The starting design was an antibody Fv modelled against a K channel tetramerization domain-containing protein.

Target sequence: MSEERSMVNVLVNVCRFSTSRNTLLWDKSSFFSVLLSGRIPSCKDEEGAYFIDRDPTVFAFILNYLRTGELNLVGIDPVTLKNEAQFYGLDSLGF

Starting design: VH: QVQLQQPGAELVKPGASVKLSCKASGYTFTNYNMHWVKQRPGRGLEWIGRINVRLDVAAYNEKFKSKATLQVDKPSSTAYMQLSSLTSEDSAVYYCARSRILGDGAMDYWGQGTTLTVSS VL: QAVVTQESALTTSPGETVTLTCRSSTGTKKIDRWANWVQEKPDHLFTGLIGGANNRLPGVPARFSGSLIGDKAALTITGGQTEDEAIYFCALRLRDETVFGGGTKLTVL

The predicted pose of the binder on its target:
Amino acid sequence: MSEERSMVNVLVNVCRFSTSRNTLLWDKSSFFSVLLSGRIPSCKDEEGAYFIDRDPTVFAFILNYLRTGELNLVGIDPVTLKNEAQFYGLDSLGF
Amino acid sequence: QVQLQQPGAELVKPGASVKLSCKASGYTFTNYNMHWVKQRPGRGLEWIGRINVRLDVAAYNEKFKSKATLQVDKPSSTAYMQLSSLTSEDSAVYYCARSRILGDGAMDYWGQGTTLTVSS
Amino acid sequence: QAVVTQESALTTSPGETVTLTCRSSTGTKKIDRWANWVQEKPDHLFTGLIGGANNRLPGVPARFSGSLIGDKAALTITGGQTEDEAIYFCALRLRDETVFGGGTKLTVL
């Protein structure tokens, strides 16, 4: 079993998400590479989840994009999504 | 006004390492990715990788992952590519090119290229 | 190992319209957001032309346009000029990597 398929828990504000390492590292030049690299000490909660102090509703949308490769703008303000994509450094979302 | 300034030539011996530079000016360095591209006659262009300057994190073409290391120095607005374990196959012209982070992926401005010669 | 395919060479005349194409070996899909066009002129002078498949970059002459035709990205030069003689590369973003096509040498006679 490769580490690419290992489970990663992410706590975005008060919402908990579970996904794979491979999903988060879909774009290796993103914030998630920094987050998972260990270069940012103390970014985990007591249960080992990586903490992100951002909007969990937008993160759910971003995570779905990372899982599917499809960008669906229904139900989300494109400007809000662009701002969060910039924080995460998701160059592949290109606006 | 936008300029990506590269040295014109580098001559190195097989087995050595080299660090190629790309000095940016005329724009906000941290708003852009920096790409590195290899050109050999008859081989077209090969994308080596890009570095997100703001995050200081790179993505690589798998072919170059063990050959190239991308770095930036934000205070001097300079991008670097280190190439290791040089062989004659590494003799080429190497370009830096920028693209806007979250842009449309366009490599709008390119450096003039550094001609690397790996010779005994 | 995606391969990006372009015509190796095309010939046109001043005032004529020519279209260059670009296709990924993985085929189908939304390459229109991931296609960029770059011009190489003598002495290794590279200039970006098109981003996002159809967005002309600032300062690029209006005769250059980008589009999607079927499963291909296309660069169209409407009313080509002698100074348009160059090598044209497409670059496709495939996941987190960029892949260049082999380049099209455009001759203007």

All structures and outcomes here came from computation, not from an assay. Numbering is sequential along each chain. Binder residues are marked heavy or light, and unmarked residues belong to the target.

The Fv faced two target carboxylates: heavy R50 formed a salt bridge with D27, light R93 paired with D27 and D91, and heavy N33 hydrogen-bonded to D91. Heavy CDR-H2 lay across K28 to V34, heavy L102 rested near Q86 and L90, and light D96 paired with K28.

## Mutant 1

Heavy R54K, heavy V57A and heavy D104S were combined. The arginine had bonded to the Q86 and F87 backbones, the valine had touched S29 and V34, and the aspartate had no stable contact. With these mutations, binding was expected to increase over the start, and all were kept. Heavy K54 disengaged, heavy A57 retained only S29, and heavy L102 reached K82. These contacts did not readily explain the gain.

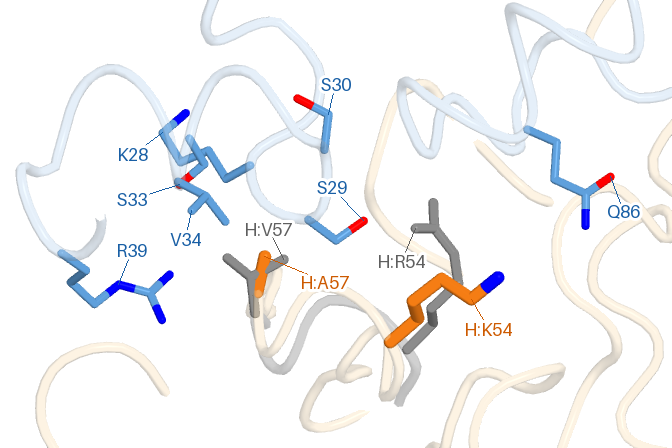
Heavy V57A and heavy R54K near S29, V34 and Q86, with old side chains gray, new ones orange and target residues blue. Each close-up shows one of several predicted models, with close polar atoms joined by dashes; the text counts only contacts that most of the models share.

## Mutant 2

Heavy L55Y replaced a leucine lying against S30 and F31, and heavy I101F an isoleucine grazing D91. Judged against the running best, the pair conferred improved predicted binding and was carried forward. Heavy Y55 met F31 and V34 and hydrogen-bonded to the F87 backbone, while heavy F101 covered Q86, G89 and D91. The rings probably filled these surfaces better, although neither mutation was tested alone.

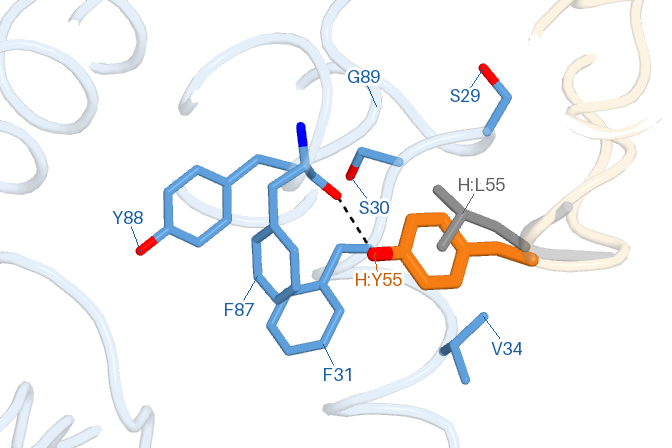
Heavy L55Y beside F31, V34 and F87.

## Mutant 3

Heavy R50K altered a partner of D27, D91 and S29, heavy A57T another S29 contact, and heavy S104L a serine skimming D91 to G94. The set was expected to leave the complex about unchanged and was not kept. Heavy K50 preserved both salt bridges, suggesting that either cation could serve.

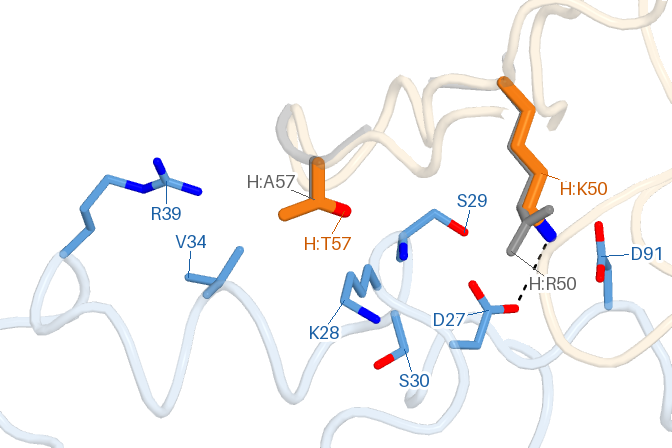
Heavy A57T and heavy R50K near D27, S29 and D91.

## Mutant 4

Heavy D56E, heavy G105R and light K30I changed residues that had, respectively, brushed R39, bonded backbone to backbone with D91, and touched G69. The computed verdict was reduced binding. Heavy R105 paired with D91, while light R93 lost both salt bridges and light I30 left G69. The added arginine may have competed with the existing one.

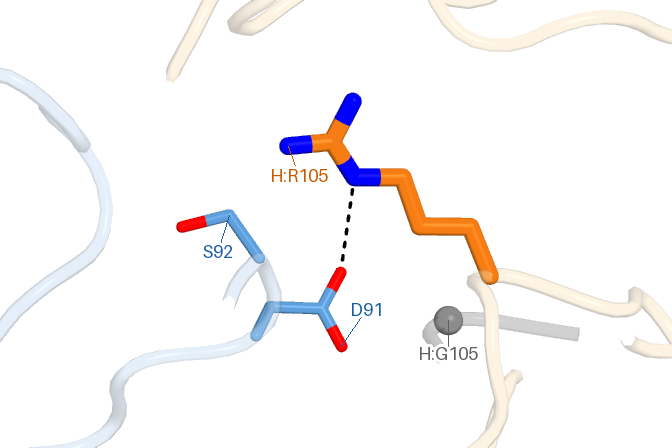
Heavy G105R beside D91 and S92.

## Mutant 5

Heavy D56A removed a carboxylate from a residue grazing R39, and heavy G103A enlarged a glycine without stable contacts. The predicted effect was neutral, and neither was retained. Heavy A56 bonded to R39 through its backbone, so the acidic side chain appeared dispensable.

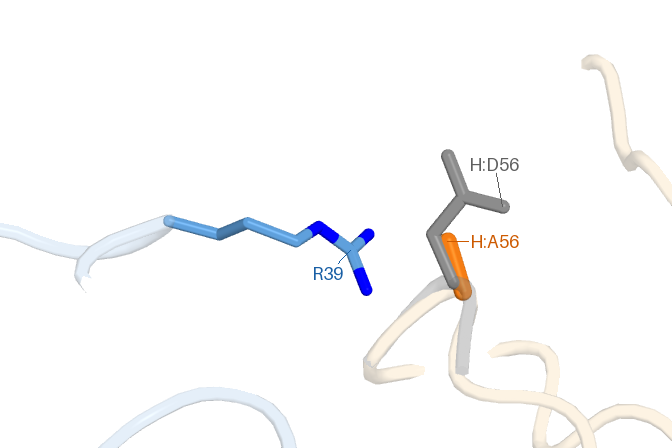
Heavy D56A beside R39.

## Mutant 6

Heavy R50S and light R93Y replaced the arginines bridging D27 and D91, and heavy K54S a lysine just reaching F87. This binder was predicted to bind far less avidly than the running best. It could not be placed reliably on the target, plausibly because the carboxylates had lost both cationic partners.

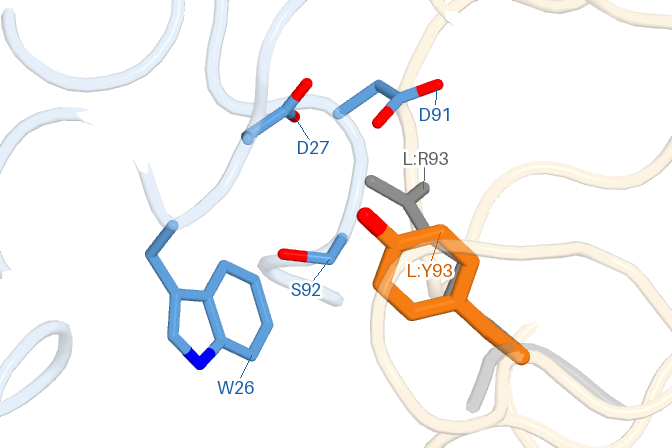
Light R93Y, overlaid on the earlier pose, near D27 and D91.

## Mutant 7

Heavy N33Y changed a hydrogen-bond partner of D91, and light D96Y the salt-bridge partner of K28. With both tyrosines, binding was expected to fall sharply relative to the running best. Heavy Y33 bonded to the G89 and D91 backbones, light Y96 lay against W26 and D27, and heavy F101 lost Q86 and G89. Crowding near D91 was one possible cause, but the mutations were not separated.

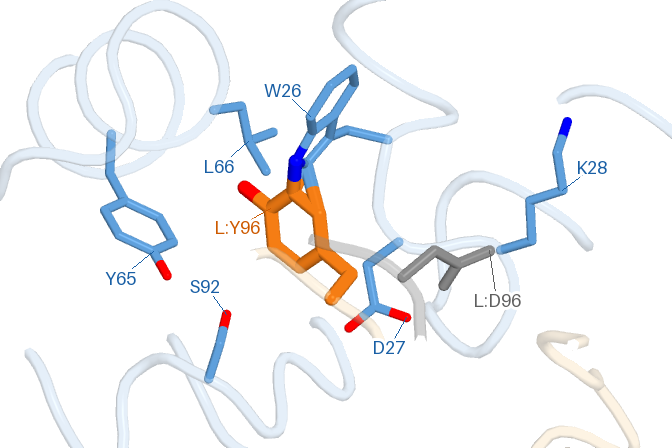
Light D96Y near W26, D27 and K28.

## Mutant 8

Heavy L102D replaced a leucine resting on K82, while heavy V53P and light D32R changed residues without lasting contacts. Against the running best, the three conferred improved modelled binding and were adopted. Heavy D102 only grazed D91, and the other two stayed free. However, heavy N31 gained a hydrogen bond to Q86, heavy S99 gained one to D91, and heavy F101 reached L90. The benefit may have been indirect, through loop shape.

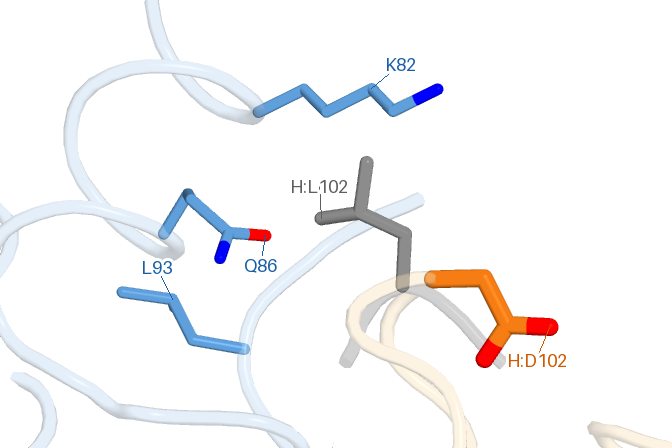
Heavy L102D near K82, Q86 and L93.

## Mutant 9

Heavy R50F and light R93L replaced the arginines paired with D27, and heavy A58V an alanine skimming K28 and S29. These mutations were expected to weaken the complex greatly. No dependable binding geometry emerged, suggesting that hydrophobic bulk could not substitute for positive charge.

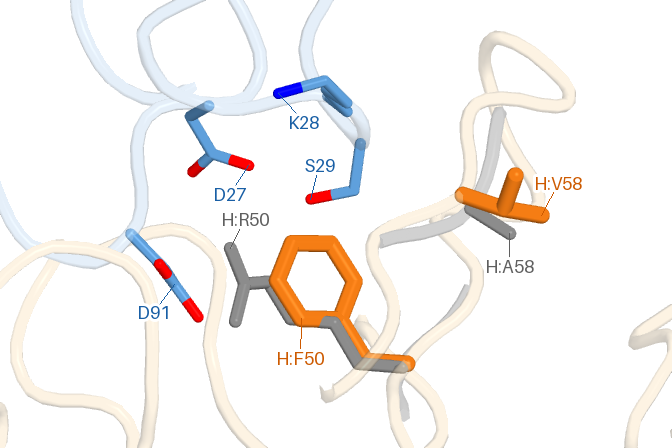
Heavy R50F and heavy A58V, overlaid on the earlier pose, near D27, K28 and S29.

## Mutant 10

Heavy Y32H changed a residue without stable contacts, and heavy G103A a glycine now bonded to the D91 backbone. The computed verdict was essentially unchanged binding, and the running best stood. Heavy A103 lost that bond, perhaps offset by new contacts from heavy D102 to K82 and heavy S104 to G94.

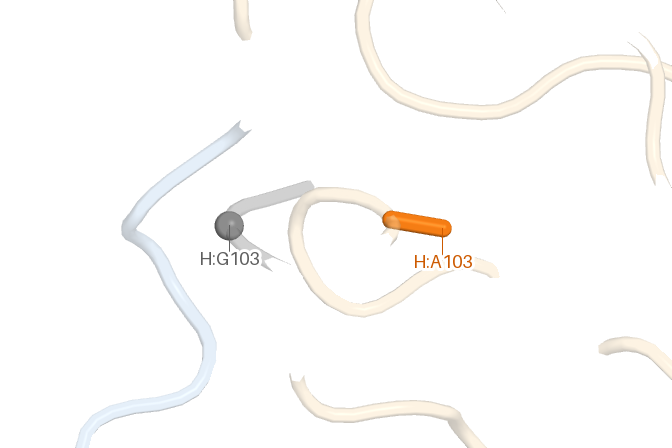
Heavy G103A, with the old binder overlaid on the new pose.

## Mutant 11

Heavy A58S, heavy F101Y and light D96N altered, respectively, a marginal contact with K28 and S29, the ring covering Q86 and G89 to D91, and the K28 salt bridge. No appreciable effect was predicted, and none was kept. Heavy Y101 held the same surface plus A85, and light N96 bonded to the K28 backbone. That salt bridge therefore seemed replaceable.

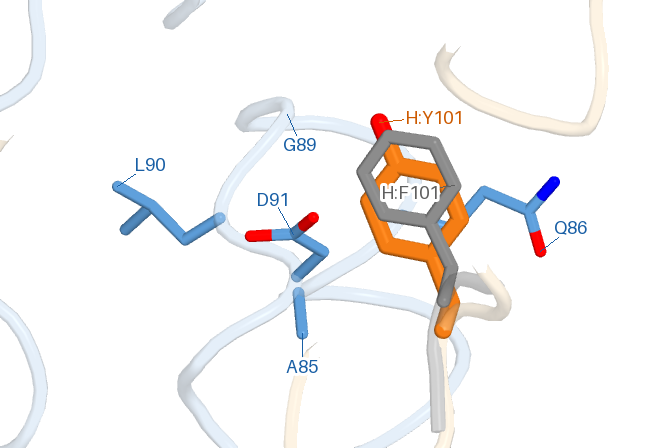
Heavy F101Y against A85, Q86 and L90.

## Mutant 12

Heavy G103T and heavy G105H replaced two glycines bonded to the D91 backbone. The binder was expected to bind less avidly than the running best. Both bonds disappeared, as did the one from heavy S99. The added side chains probably hindered the loop's close approach, although alanine had been tolerated at heavy position 103.

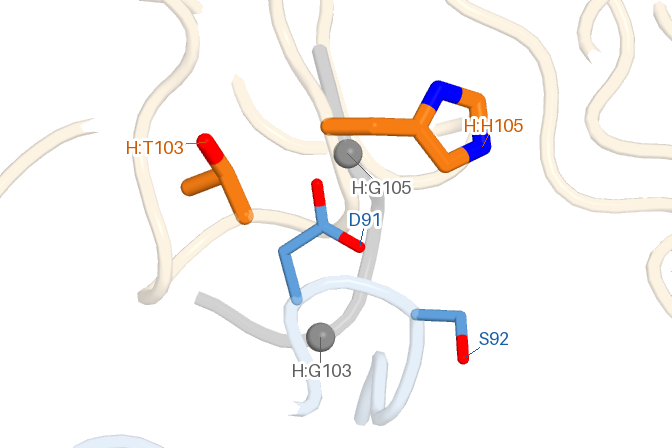
Heavy G103T and heavy G105H near D91 and S92, with the old binder overlaid on the new pose.

## Mutant 13

Heavy N52S, heavy Y55I and heavy D56Q changed contacts with S29, the F31/V34/F87 patch and R39, respectively. For this mutant, binding was expected to decrease relative to the running best. Heavy I55 kept only F31, and the other two residues made glancing contact. Loss of the ring's reach likely contributed.

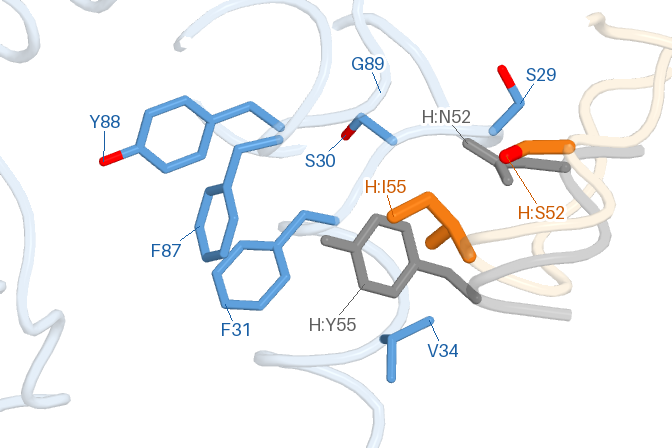
Heavy Y55I and heavy N52S near S29, F31 and F87.

## Mutant 14

Heavy R100N replaced an arginine brushing D91, and light E97V a glutamate without stable contacts. Compared with the running best, they conferred no clear change in predicted binding and were set aside. Neither new residue engaged further, consistent with both charges being peripheral.

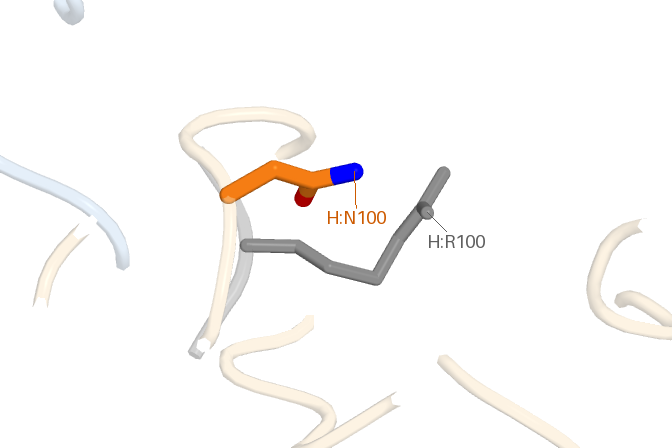
Heavy R100N, with no target residue close enough to draw.

## Mutant 15

Heavy Y55H changed the ring on F31, V34 and F87, and heavy A59E an alanine against K28. The pair was expected to weaken the complex severely. Its placement was too uncertain to assign contacts. Histidine may have suited the hydrophobic patch poorly, or glutamate may not have fitted despite the nearby lysine.

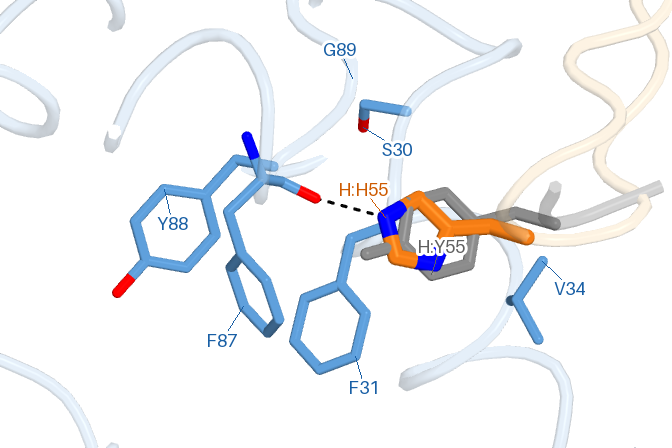
Heavy Y55H near F31, V34 and F87.

## Mutant 16

Heavy A57Y, heavy G103V and heavy S104H enlarged residues that had, respectively, touched S29, bonded to D91 and grazed D91. The predicted effect was unfavorable. Heavy Y57 reached S33, V34 and R39, and heavy H104 bonded to the S92 and G94 backbones. However, heavy V103 disengaged, heavy D56 lost its R39 bond and heavy A59 left K28. The extra bulk may have displaced better-fitting contacts.

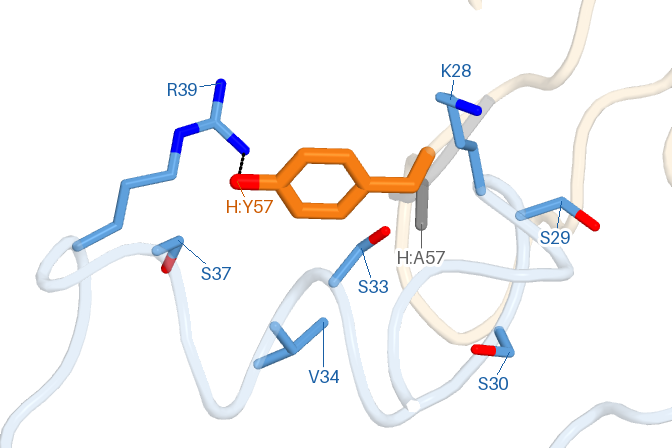
Heavy A57Y near S29, S33, V34 and R39.

## Mutant 17

Heavy F101R replaced the ring spanning Q86 and G89 to D91, and light R33P an arginine lying on L71. This binder was predicted to bind less avidly than the running best. Heavy R101 touched only D91, light P33 lost L71, and heavy S99 and heavy G103 lost their D91 bonds. Either loss of packing could have contributed.

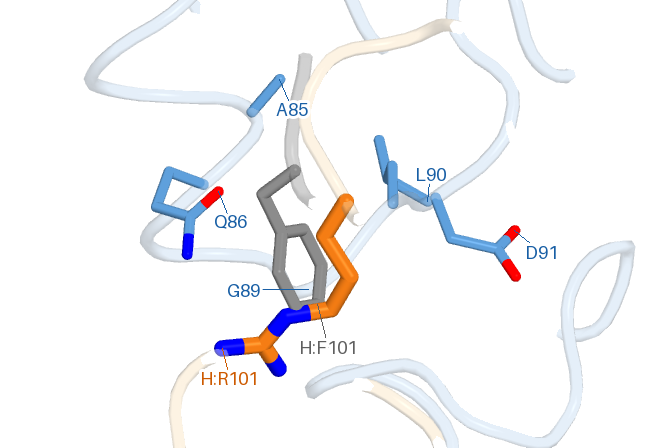
Heavy F101R near Q86, G89 and D91.

## The resulting design

Mutant 8 was the best overall, with far better predicted binding than the start and a moderately confident interface. It carried heavy V53P, R54K, L55Y, V57A, I101F, L102D and D104S, all on that chain, plus light D32R.

Final sequence: VH: QVQLQQPGAELVKPGASVKLSCKASGYTFTNYNMHWVKQRPGRGLEWIGRINPKYDAAAYNEKFKSKATLQVDKPSSTAYMQLSSLTSEDSAVYYCARSRFDGSGAMDYWGQGTTLTVSS VL: QAVVTQESALTTSPGETVTLTCRSSTGTKKIRRWANWVQEKPDHLFTGLIGGANNRLPGVPARFSGSLIGDKAALTITGGQTEDEAIYFCALRLRDETVFGGGTKLTVL

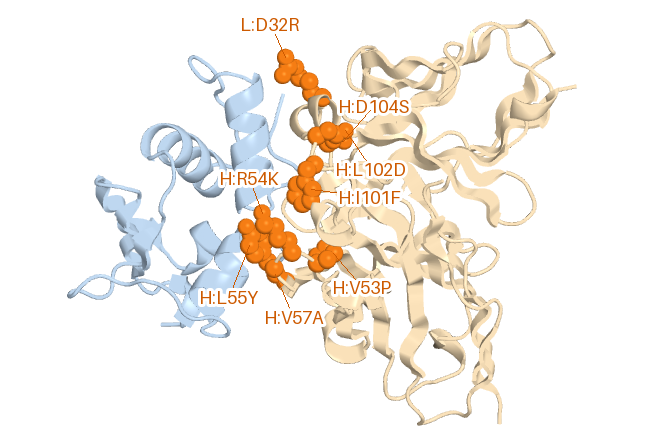
The final complex, with the target pale blue, the binder pale orange and side chains that differ from the start as orange spheres.

The predictions favored cations at heavy 50 and light 93, facing D27 and D91. Lysine served at heavy 50, but both mutants lacking the two charges fared far worse. They also favored tyrosine at heavy 55 against F31, V34 and F87, and phenylalanine or tyrosine at heavy 101 over Q86 and G89 to D91. Small residues suited the surroundings of D91, notably heavy N33, heavy S99, heavy G105 and glycine or alanine at heavy 103. Beside K28 and S29, the better designs had small side chains at heavy 57 and 59 and aspartate or asparagine at light 96.

Because mutations came in groups, these assignments remained inferences. Overall, the predictions argued against removing the central positive charges, replacing either ring with a smaller or charged side chain, or crowding D91 and S29, even where added bulk made new contacts.